# Redesigning a minibinder for a Gemella pentapeptide repeat protein

The target was a pentapeptide repeat protein from Gemella.

Target sequence: MRRANLQYANIKGAKLYAAVLEGANLKNIIFDNKTEYYKLYCPEQGAFIAYKKGLNNRIIKLLIPSDSKRVSSTRNCCRCDKAKVLEIKNFEGTIFYDEAWSTVAEDFCYKLGEWIYAGNFNEDRWYDSTGGIHFWMTEEEAKNIKNKRCRR

Starting binder sequence: GLSEAEAREIVARFRERSDAYVARVARLKRAGASAAELKESGKQAYRRLIRKALRLRRRNEGDERGEEVFEAQLEVTDDFDERIAAIRNA

The two are predicted to dock like this:
Amino acid sequence: MRRANLQYANIKGAKLYAAVLEGANLKNIIFDNKTEYYKLYCPEQGAFIAYKKGLNNRIIKLLIPSDSKRVSSTRNCCRCDKAKVLEIKNFEGTIFYDEAWSTVAEDFCYKLGEWIYAGNFNEDRWYDSTGGIHFWMTEEEAKNIKNKRCRR
Amino acid sequence: GLSEAEAREIVARFRERSDAYVARVARLKRAGASAAELKESGKQAYRRLIRKALRLRRRNEGDERGEEVFEAQLEVTDDFDERIAAIRNA
């Protein structure tokens, strides 16, 4: 459905997981509460806790503050423009670290207690692999992400 | 792209560098370095290893064998972390 014209399309009850909606015309699209992965996967408002995985299976706990922009496409991965690093630990929760390196090739390092900003945050939610701090809503979701190569 | 022989040599040299850093931290412990000094030395060595691995991954962008090298280097850094922790806790 990339770049498709879906204006006025009826997607009630559709299961959109992993659907490609980048560049699609979604104006006046018809959806309901049974349409999966059309609403944001993360809270639309307010502050919340989120998670991601750094190199060496270090789990990073993030605060996404109430004024952070946030989006998600058709998967469990979300993006935001600002977050604070609250905790970094191993999978078992028995070892705690003061830093964790990103799985991307950008030489980015998460440091305990620091705020992170995505200056190139893309507010168009339907573009995946674009600017933003990526996060998952649960620790288990973050743990299950494979260490695949990513580009800036 | 990377040949199989080049990939094996890169991982072997990376492991040698990791071993040298571990030996350096062990020498610091024998010389009476504090727990804080050992932690800092280990953290700086870890950063050097990770940065080297990430730079190589970027240079080999798009090469499947380059990704295999990167995964092998991560296994070396996992082993490095455990060895440094063992030195500090001894």

All structures and outcomes here were inferred from a model's predictions rather than measured.

## Candidate 1: arginine 51 to tyrosine, arginine 57 to aspartate

The model suggested that these changes left affinity far lower than that of the starting design, the first running best. Binder Arg51 had rested against target Trp101, while binder Arg57 hydrogen-bonded to the backbone of target Thr103 and touched target Arg149. Aspartate cannot donate such a bond, which may have mattered, but no reliable complex emerged to check.

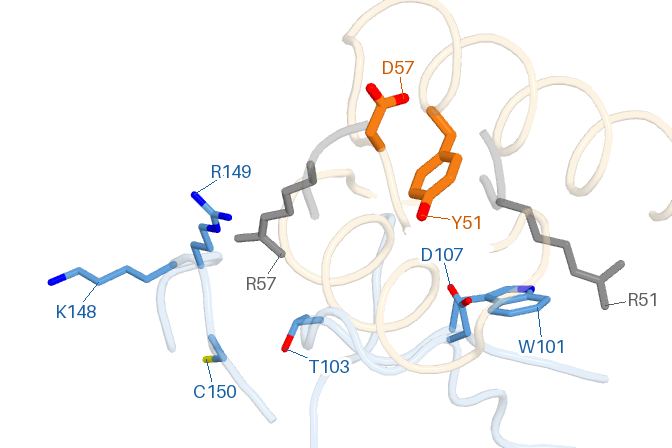
Arginine 51 to tyrosine and arginine 57 to aspartate, overlaid on the earlier pose, with old side chains gray, new ones orange and target residues, including Trp101, Thr103 and Arg149, blue. These views use one predicted model apiece and draw its polar contacts as dashes; the discussion ignores those that don't recur across predictions.

## Candidate 2: leucine 54 to isoleucine, phenylalanine 70 to tryptophan, aspartate 78 to tyrosine

Introduced into the running best, this trio produced a large predicted loss in binding. The binder's Leu54 and Phe70 had both packed against target Leu55, and its Asp78 had hydrogen-bonded to target Asn56. Bulkier or differently branched side chains may have fitted poorly, though their placement was uncertain.

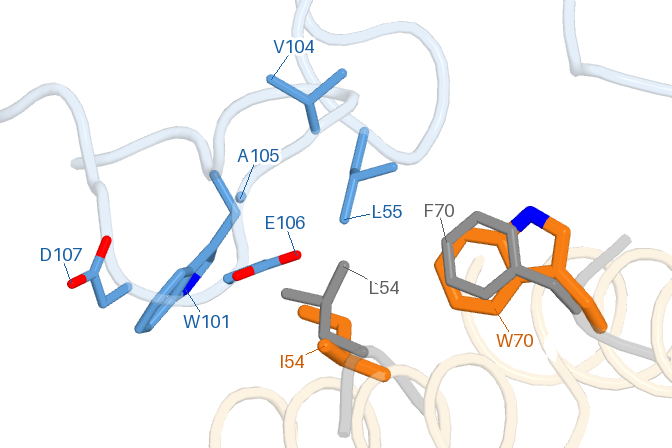
Leucine 54 to isoleucine and phenylalanine 70 to tryptophan, near target Leu55 and Trp101.

## Candidate 3: leucine 54 to isoleucine, aspartate 78 to tyrosine

Think of this pair as a downgrade to predicted binding. Keeping binder Phe70 made the loss milder than in candidate 2, suggesting that tryptophan had added harm. The model still could not place the binder confidently, leaving the contacts with target Leu55 and Asn56 unresolved.

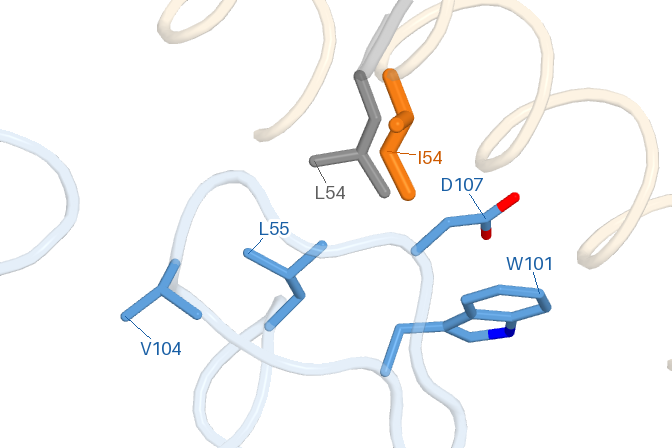
Leucine 54 to isoleucine, near target Leu55 and Trp101.

## Candidate 4: arginine 57 to glutamine, aspartate 78 to asparagine

The predicted verdict on these changes: strongly unfavorable. Neutral amides replaced the charged groups that had bonded to the target's Thr103 backbone and Asn56. Amides can also hydrogen-bond, so reach or charge perhaps mattered, but there was no dependable pose to inspect.

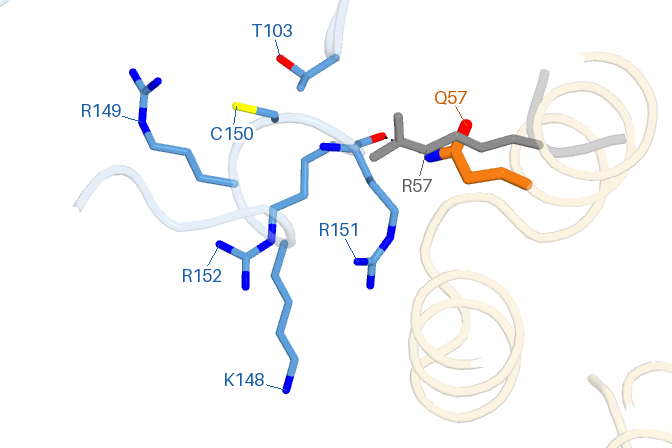
Arginine 57 to glutamine, near target Thr103 and Arg149.

## Candidate 5: threonine 77 to serine, phenylalanine 80 to tyrosine

According to the model, this pair left affinity higher than before, and both changes were carried forward. Binder Ser77 kept threonine's hydrogen bond to target Asn56, while neither ring at position 80 steadily touched the target.

Elsewhere, binder Lys39 gained a salt bridge to target Asp98, and binder Ala85 settled against target Ile95. The binder may have shifted subtly, though neither change could be credited alone.

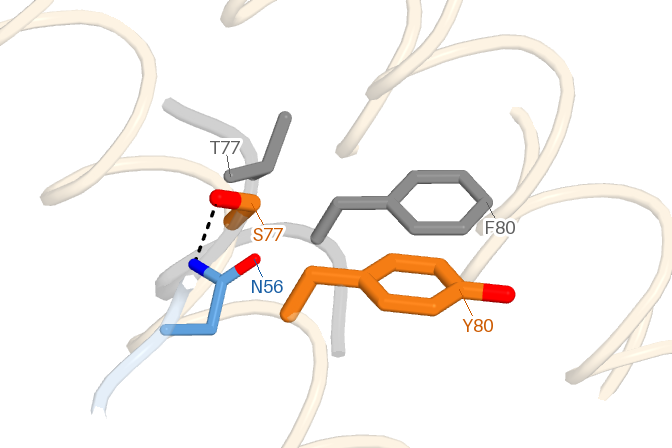
Threonine 77 to serine and phenylalanine 80 to tyrosine, with target Asn56.

## Candidate 6: lysine 43 to arginine, aspartate 78 to serine

Added to the new running best, these changes caused a steep drop in modelled binding. Binder position 43 switched its salt bridge from target Asp98 to Glu99, and binder Ser78 only grazed target Asn56, where aspartate had made a hydrogen bond.

The binder's Arg47 gained contact with target Trp101, and its Arg51 took over target Asp107 from binder Arg58. Binder Leu74 also lost a backbone hydrogen bond to target Asn56, so a looser hold on that asparagine may have contributed.

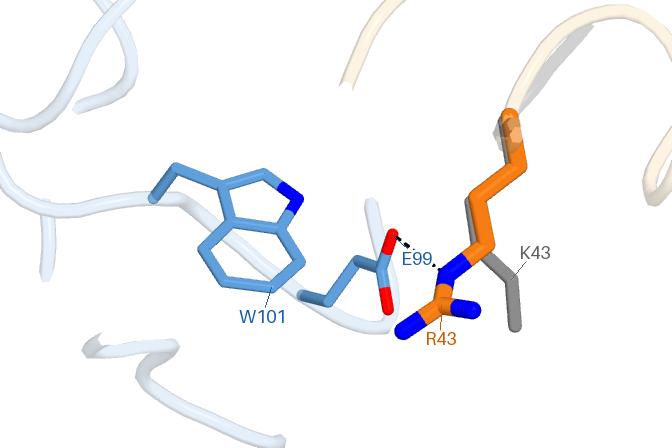
Lysine 43 to arginine near target Glu99 and Trp101, with the old binder overlaid on the new pose.

## Candidate 7: alanine 31 to serine, glutamate 71 to aspartate, aspartate 78 to serine

This set amounted to a downgrade in expected binding. Binder positions 31 and 71 had no stable target contact before or after, while Ser78 again fell short of bonding to target Asn56. Binder Ile50 also lost its packing against target Leu55, and binder Arg58 its salt bridge to target Glu106.

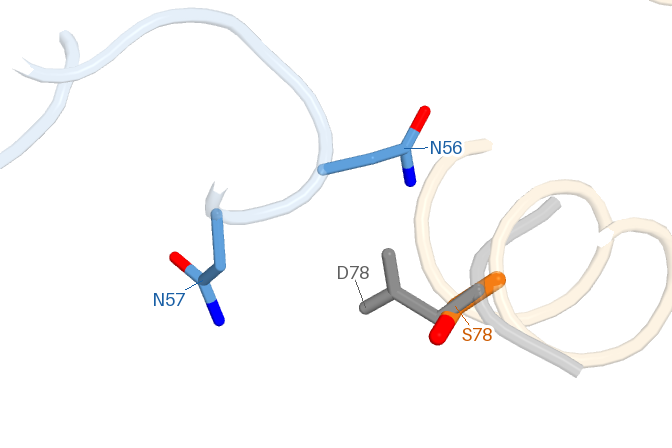
Aspartate 78 to serine, near target Asn56 and Asn57.

## Candidate 8: arginine 47 to asparagine, arginine 51 to tryptophan, leucine 54 to tyrosine

The computed effect on binding: highly unfavorable. Binder Arg47 had paired with target Glu99, and the binder's Arg51 and Leu54 had leaned on target Trp101, with Leu54 also reaching target Leu55. Removing a salt bridge while adding large rings may have disrupted this patch, though no trustworthy structure resulted.

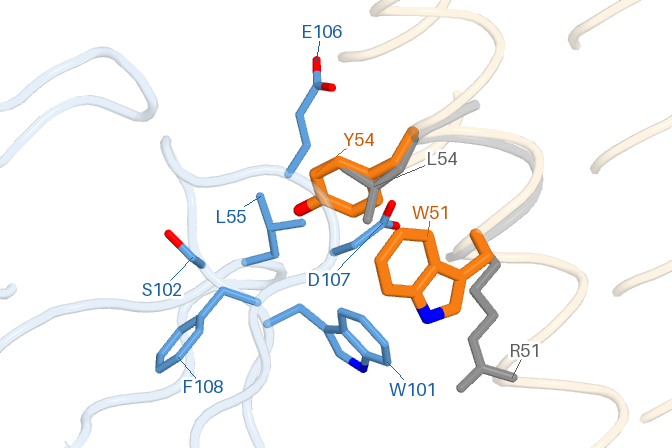
Arginine 51 to tryptophan and leucine 54 to tyrosine, overlaid on the earlier pose near target Leu55 and Trp101.

## Candidate 9: alanine 7 to glycine, lysine 43 to arginine, arginine 47 to isoleucine

The model indicated that this combination raised affinity, and all three changes joined the running best. Binder position 47 gave up its salt bridge to target Glu99 and, as isoleucine, packed against target Trp101, which binder Arg51 released. Binder Arg43 bridged to target Glu99 instead of Asp98 while touching both. Position 7 made no lasting contact either way.

Arg43 had also appeared in candidate 6, so context seemed important. Here it plausibly looked after the acidic glutamate while isoleucine gave the tryptophan ring a nonpolar partner.

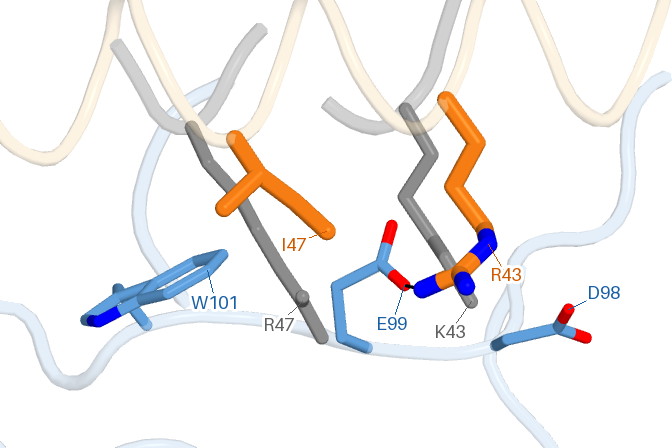
Lysine 43 to arginine and arginine 47 to isoleucine, near target Asp98, Glu99 and Trp101.

## Candidate 10: lysine 39 to tyrosine, arginine 43 to tyrosine

Placed in the running best, the tyrosines produced a large loss in predicted binding. The binder's Lys39 and Arg43 had formed salt bridges with the target's Asp98 and Glu99. No convincing pose emerged, but uncharged tyrosine probably could not replace that attraction.

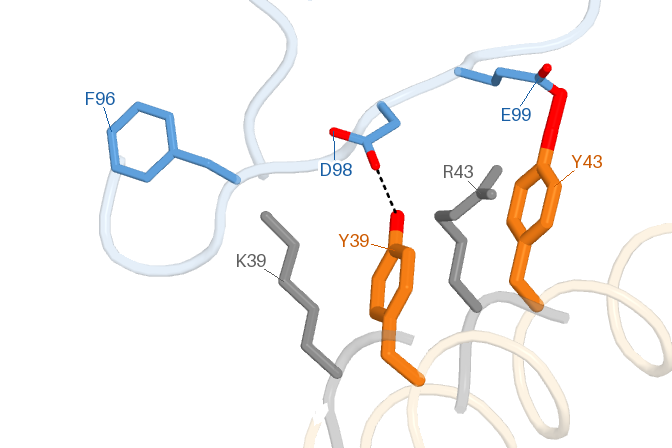
Lysine 39 to tyrosine and arginine 43 to tyrosine, near target Phe96, Asp98 and Glu99.

## Candidate 11: glutamate 61 to arginine, aspartate 78 to serine

Think of this pair as an upgrade to modelled binding; both changes were kept. In a binder loop, Glu61 had lacked a steady partner, whereas Arg61 formed a salt bridge with target Glu106. Reversing the charge plausibly suited this acidic stretch. Unlike in candidates 6 and 7, binder Ser78 preserved the hydrogen bond to target Asn56, so its fit apparently depended on the surrounding design.

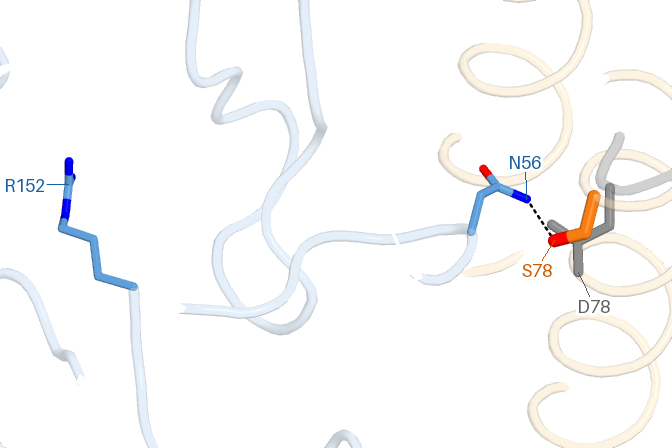
Aspartate 78 to serine, near target Asn56 and Arg152.

## Candidate 12: glutamate 68 to glutamine, arginine 88 to glutamate

The forecast for binding with these changes: sharply unfavorable. Neither original binder residue had consistently touched the target, and the new complex was too uncertain to read. The contacts did not explain this result.

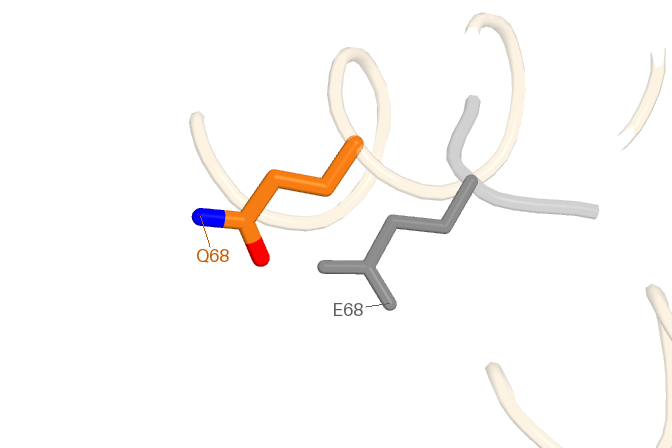
Glutamate 68 to glutamine, with no target residue close enough to draw.

## Candidate 13: arginine 58 to lysine, arginine 61 to glutamine

The model suggested that these changes left affinity much lower. The binder's Arg58 had bridged to target Asp107, and its Arg61 to target Glu106. Glutamine drops the charge, and lysine lacks arginine's broad hydrogen-bonding tip. Either could have mattered, but the binder's position was unresolved.

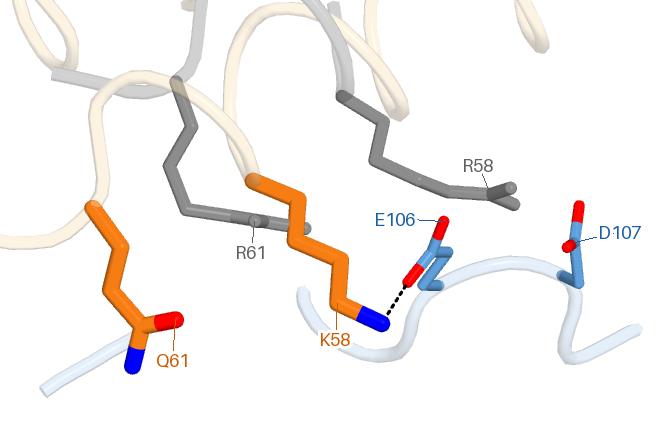
Arginine 58 to lysine and arginine 61 to glutamine, near target Glu106 and Asp107.

## Candidate 14: alanine 31 to serine, glutamate 71 to aspartate

Introduced into the running best, this pair made essentially no difference to predicted binding and was not kept. Neither binder position held a target contact before or after. That hinted that Ser78 had driven the loss in candidate 7, although the background design had since changed.

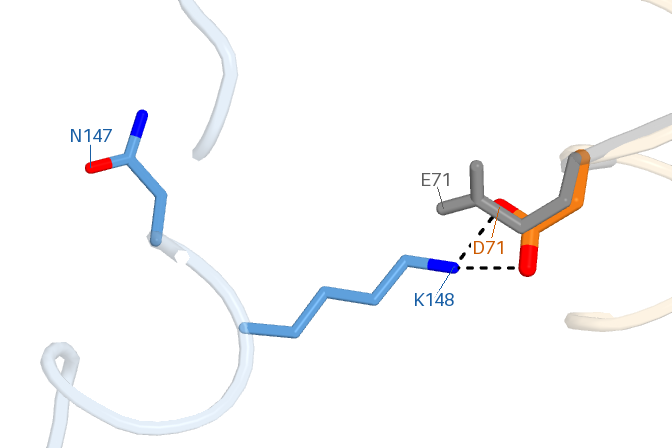
Glutamate 71 to aspartate, near target Asn147 and Lys148.

## Candidate 15: alanine 31 to serine, alanine 45 to glycine, arginine 88 to glutamate

This trio counted as roughly neutral for computed binding, and the running best stood. None of these positions engaged the target steadily in either form. Binder Lys39 traded its salt bridge with target Asp98 for a hydrogen bond to the backbone of target Phe96, and binder Ile47 gained contact with target Glu99. Tolerance of binder Glu88 here cast suspicion on Gln68 in candidate 12, without isolating it.

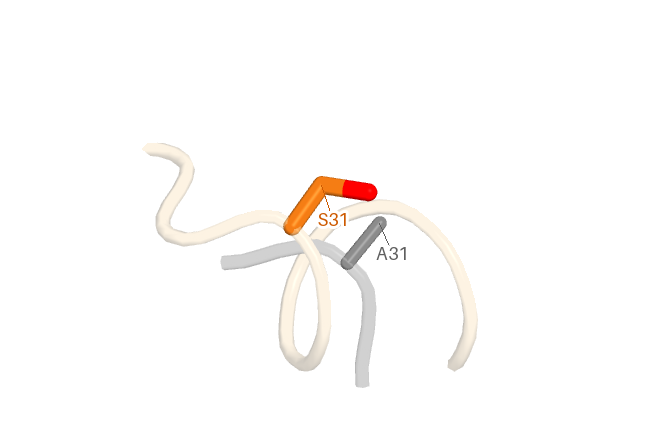
Alanine 31 to serine, with no target residue near enough to show.

## Candidate 16: arginine 43 to lysine, tyrosine 46 to isoleucine, glutamate 71 to alanine

The predicted effect of this set: very unfavorable. Binder Tyr46 had packed against the target's Asn56, Arg58 and Trp101 and hydrogen-bonded to that asparagine. Binder Arg43 had bridged to target Glu99, while binder Glu71 had no regular partner. Losing tyrosine's ring and hydroxyl was a plausible cause, but simultaneous changes and an unreliable pose left that open.

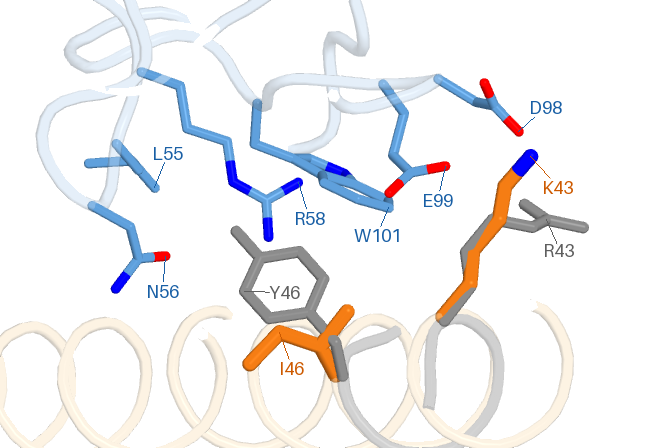
Tyrosine 46 to isoleucine and arginine 43 to lysine, overlaid on the earlier pose near target Asn56, Arg58, Glu99 and Trp101.

## The final design

Candidate 11 was the best overall, with a confidently modelled interface and far better predicted binding than the start. It combined the changes from candidates 5, 9 and 11, giving the binder Gly7, Arg43, Ile47, Arg61, Ser77, Ser78 and Tyr80.

Final binder sequence: GLSEAEGREIVARFRERSDAYVARVARLKRAGASAAELKESGRQAYIRLIRKALRLRRRNRGDERGEEVFEAQLEVSSDYDERIAAIRNA

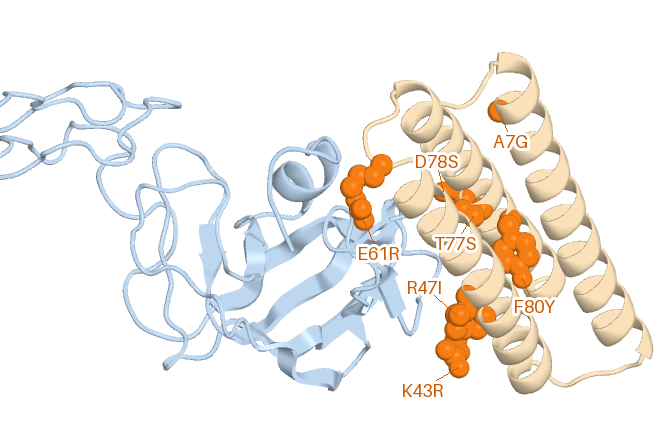
The final complex, with the target pale blue, the binder pale orange and side chains that differ from the start as orange spheres.

## What this target wants from a binder

The predictions favored a nonpolar center, with the binder's Ile47, Ile50, Leu54, Phe70 and Leu74 covering the patch formed by target Leu55 and Trp101. Beside it, target Asn56 took hydrogen bonds from the binder's Tyr46 and small polar residues at 77 and 78. Binder Asp81 paired with target Arg58, and binder Ala85 met target Ile95.

Around that center, they favored long, positive side chains: binder Lys39 and Arg43 for target Asp98 and Glu99, binder Arg58 and Arg61 for target Asp107 and Glu106, and binder Arg57 for the backbone of target Thr103.

They disfavored combinations that stripped those charges, replaced binder Tyr46, or put larger aromatic side chains at binder positions 51, 54, 70 or 78. Because changes always came in groups, these preferences are best treated as dependent on their neighbors.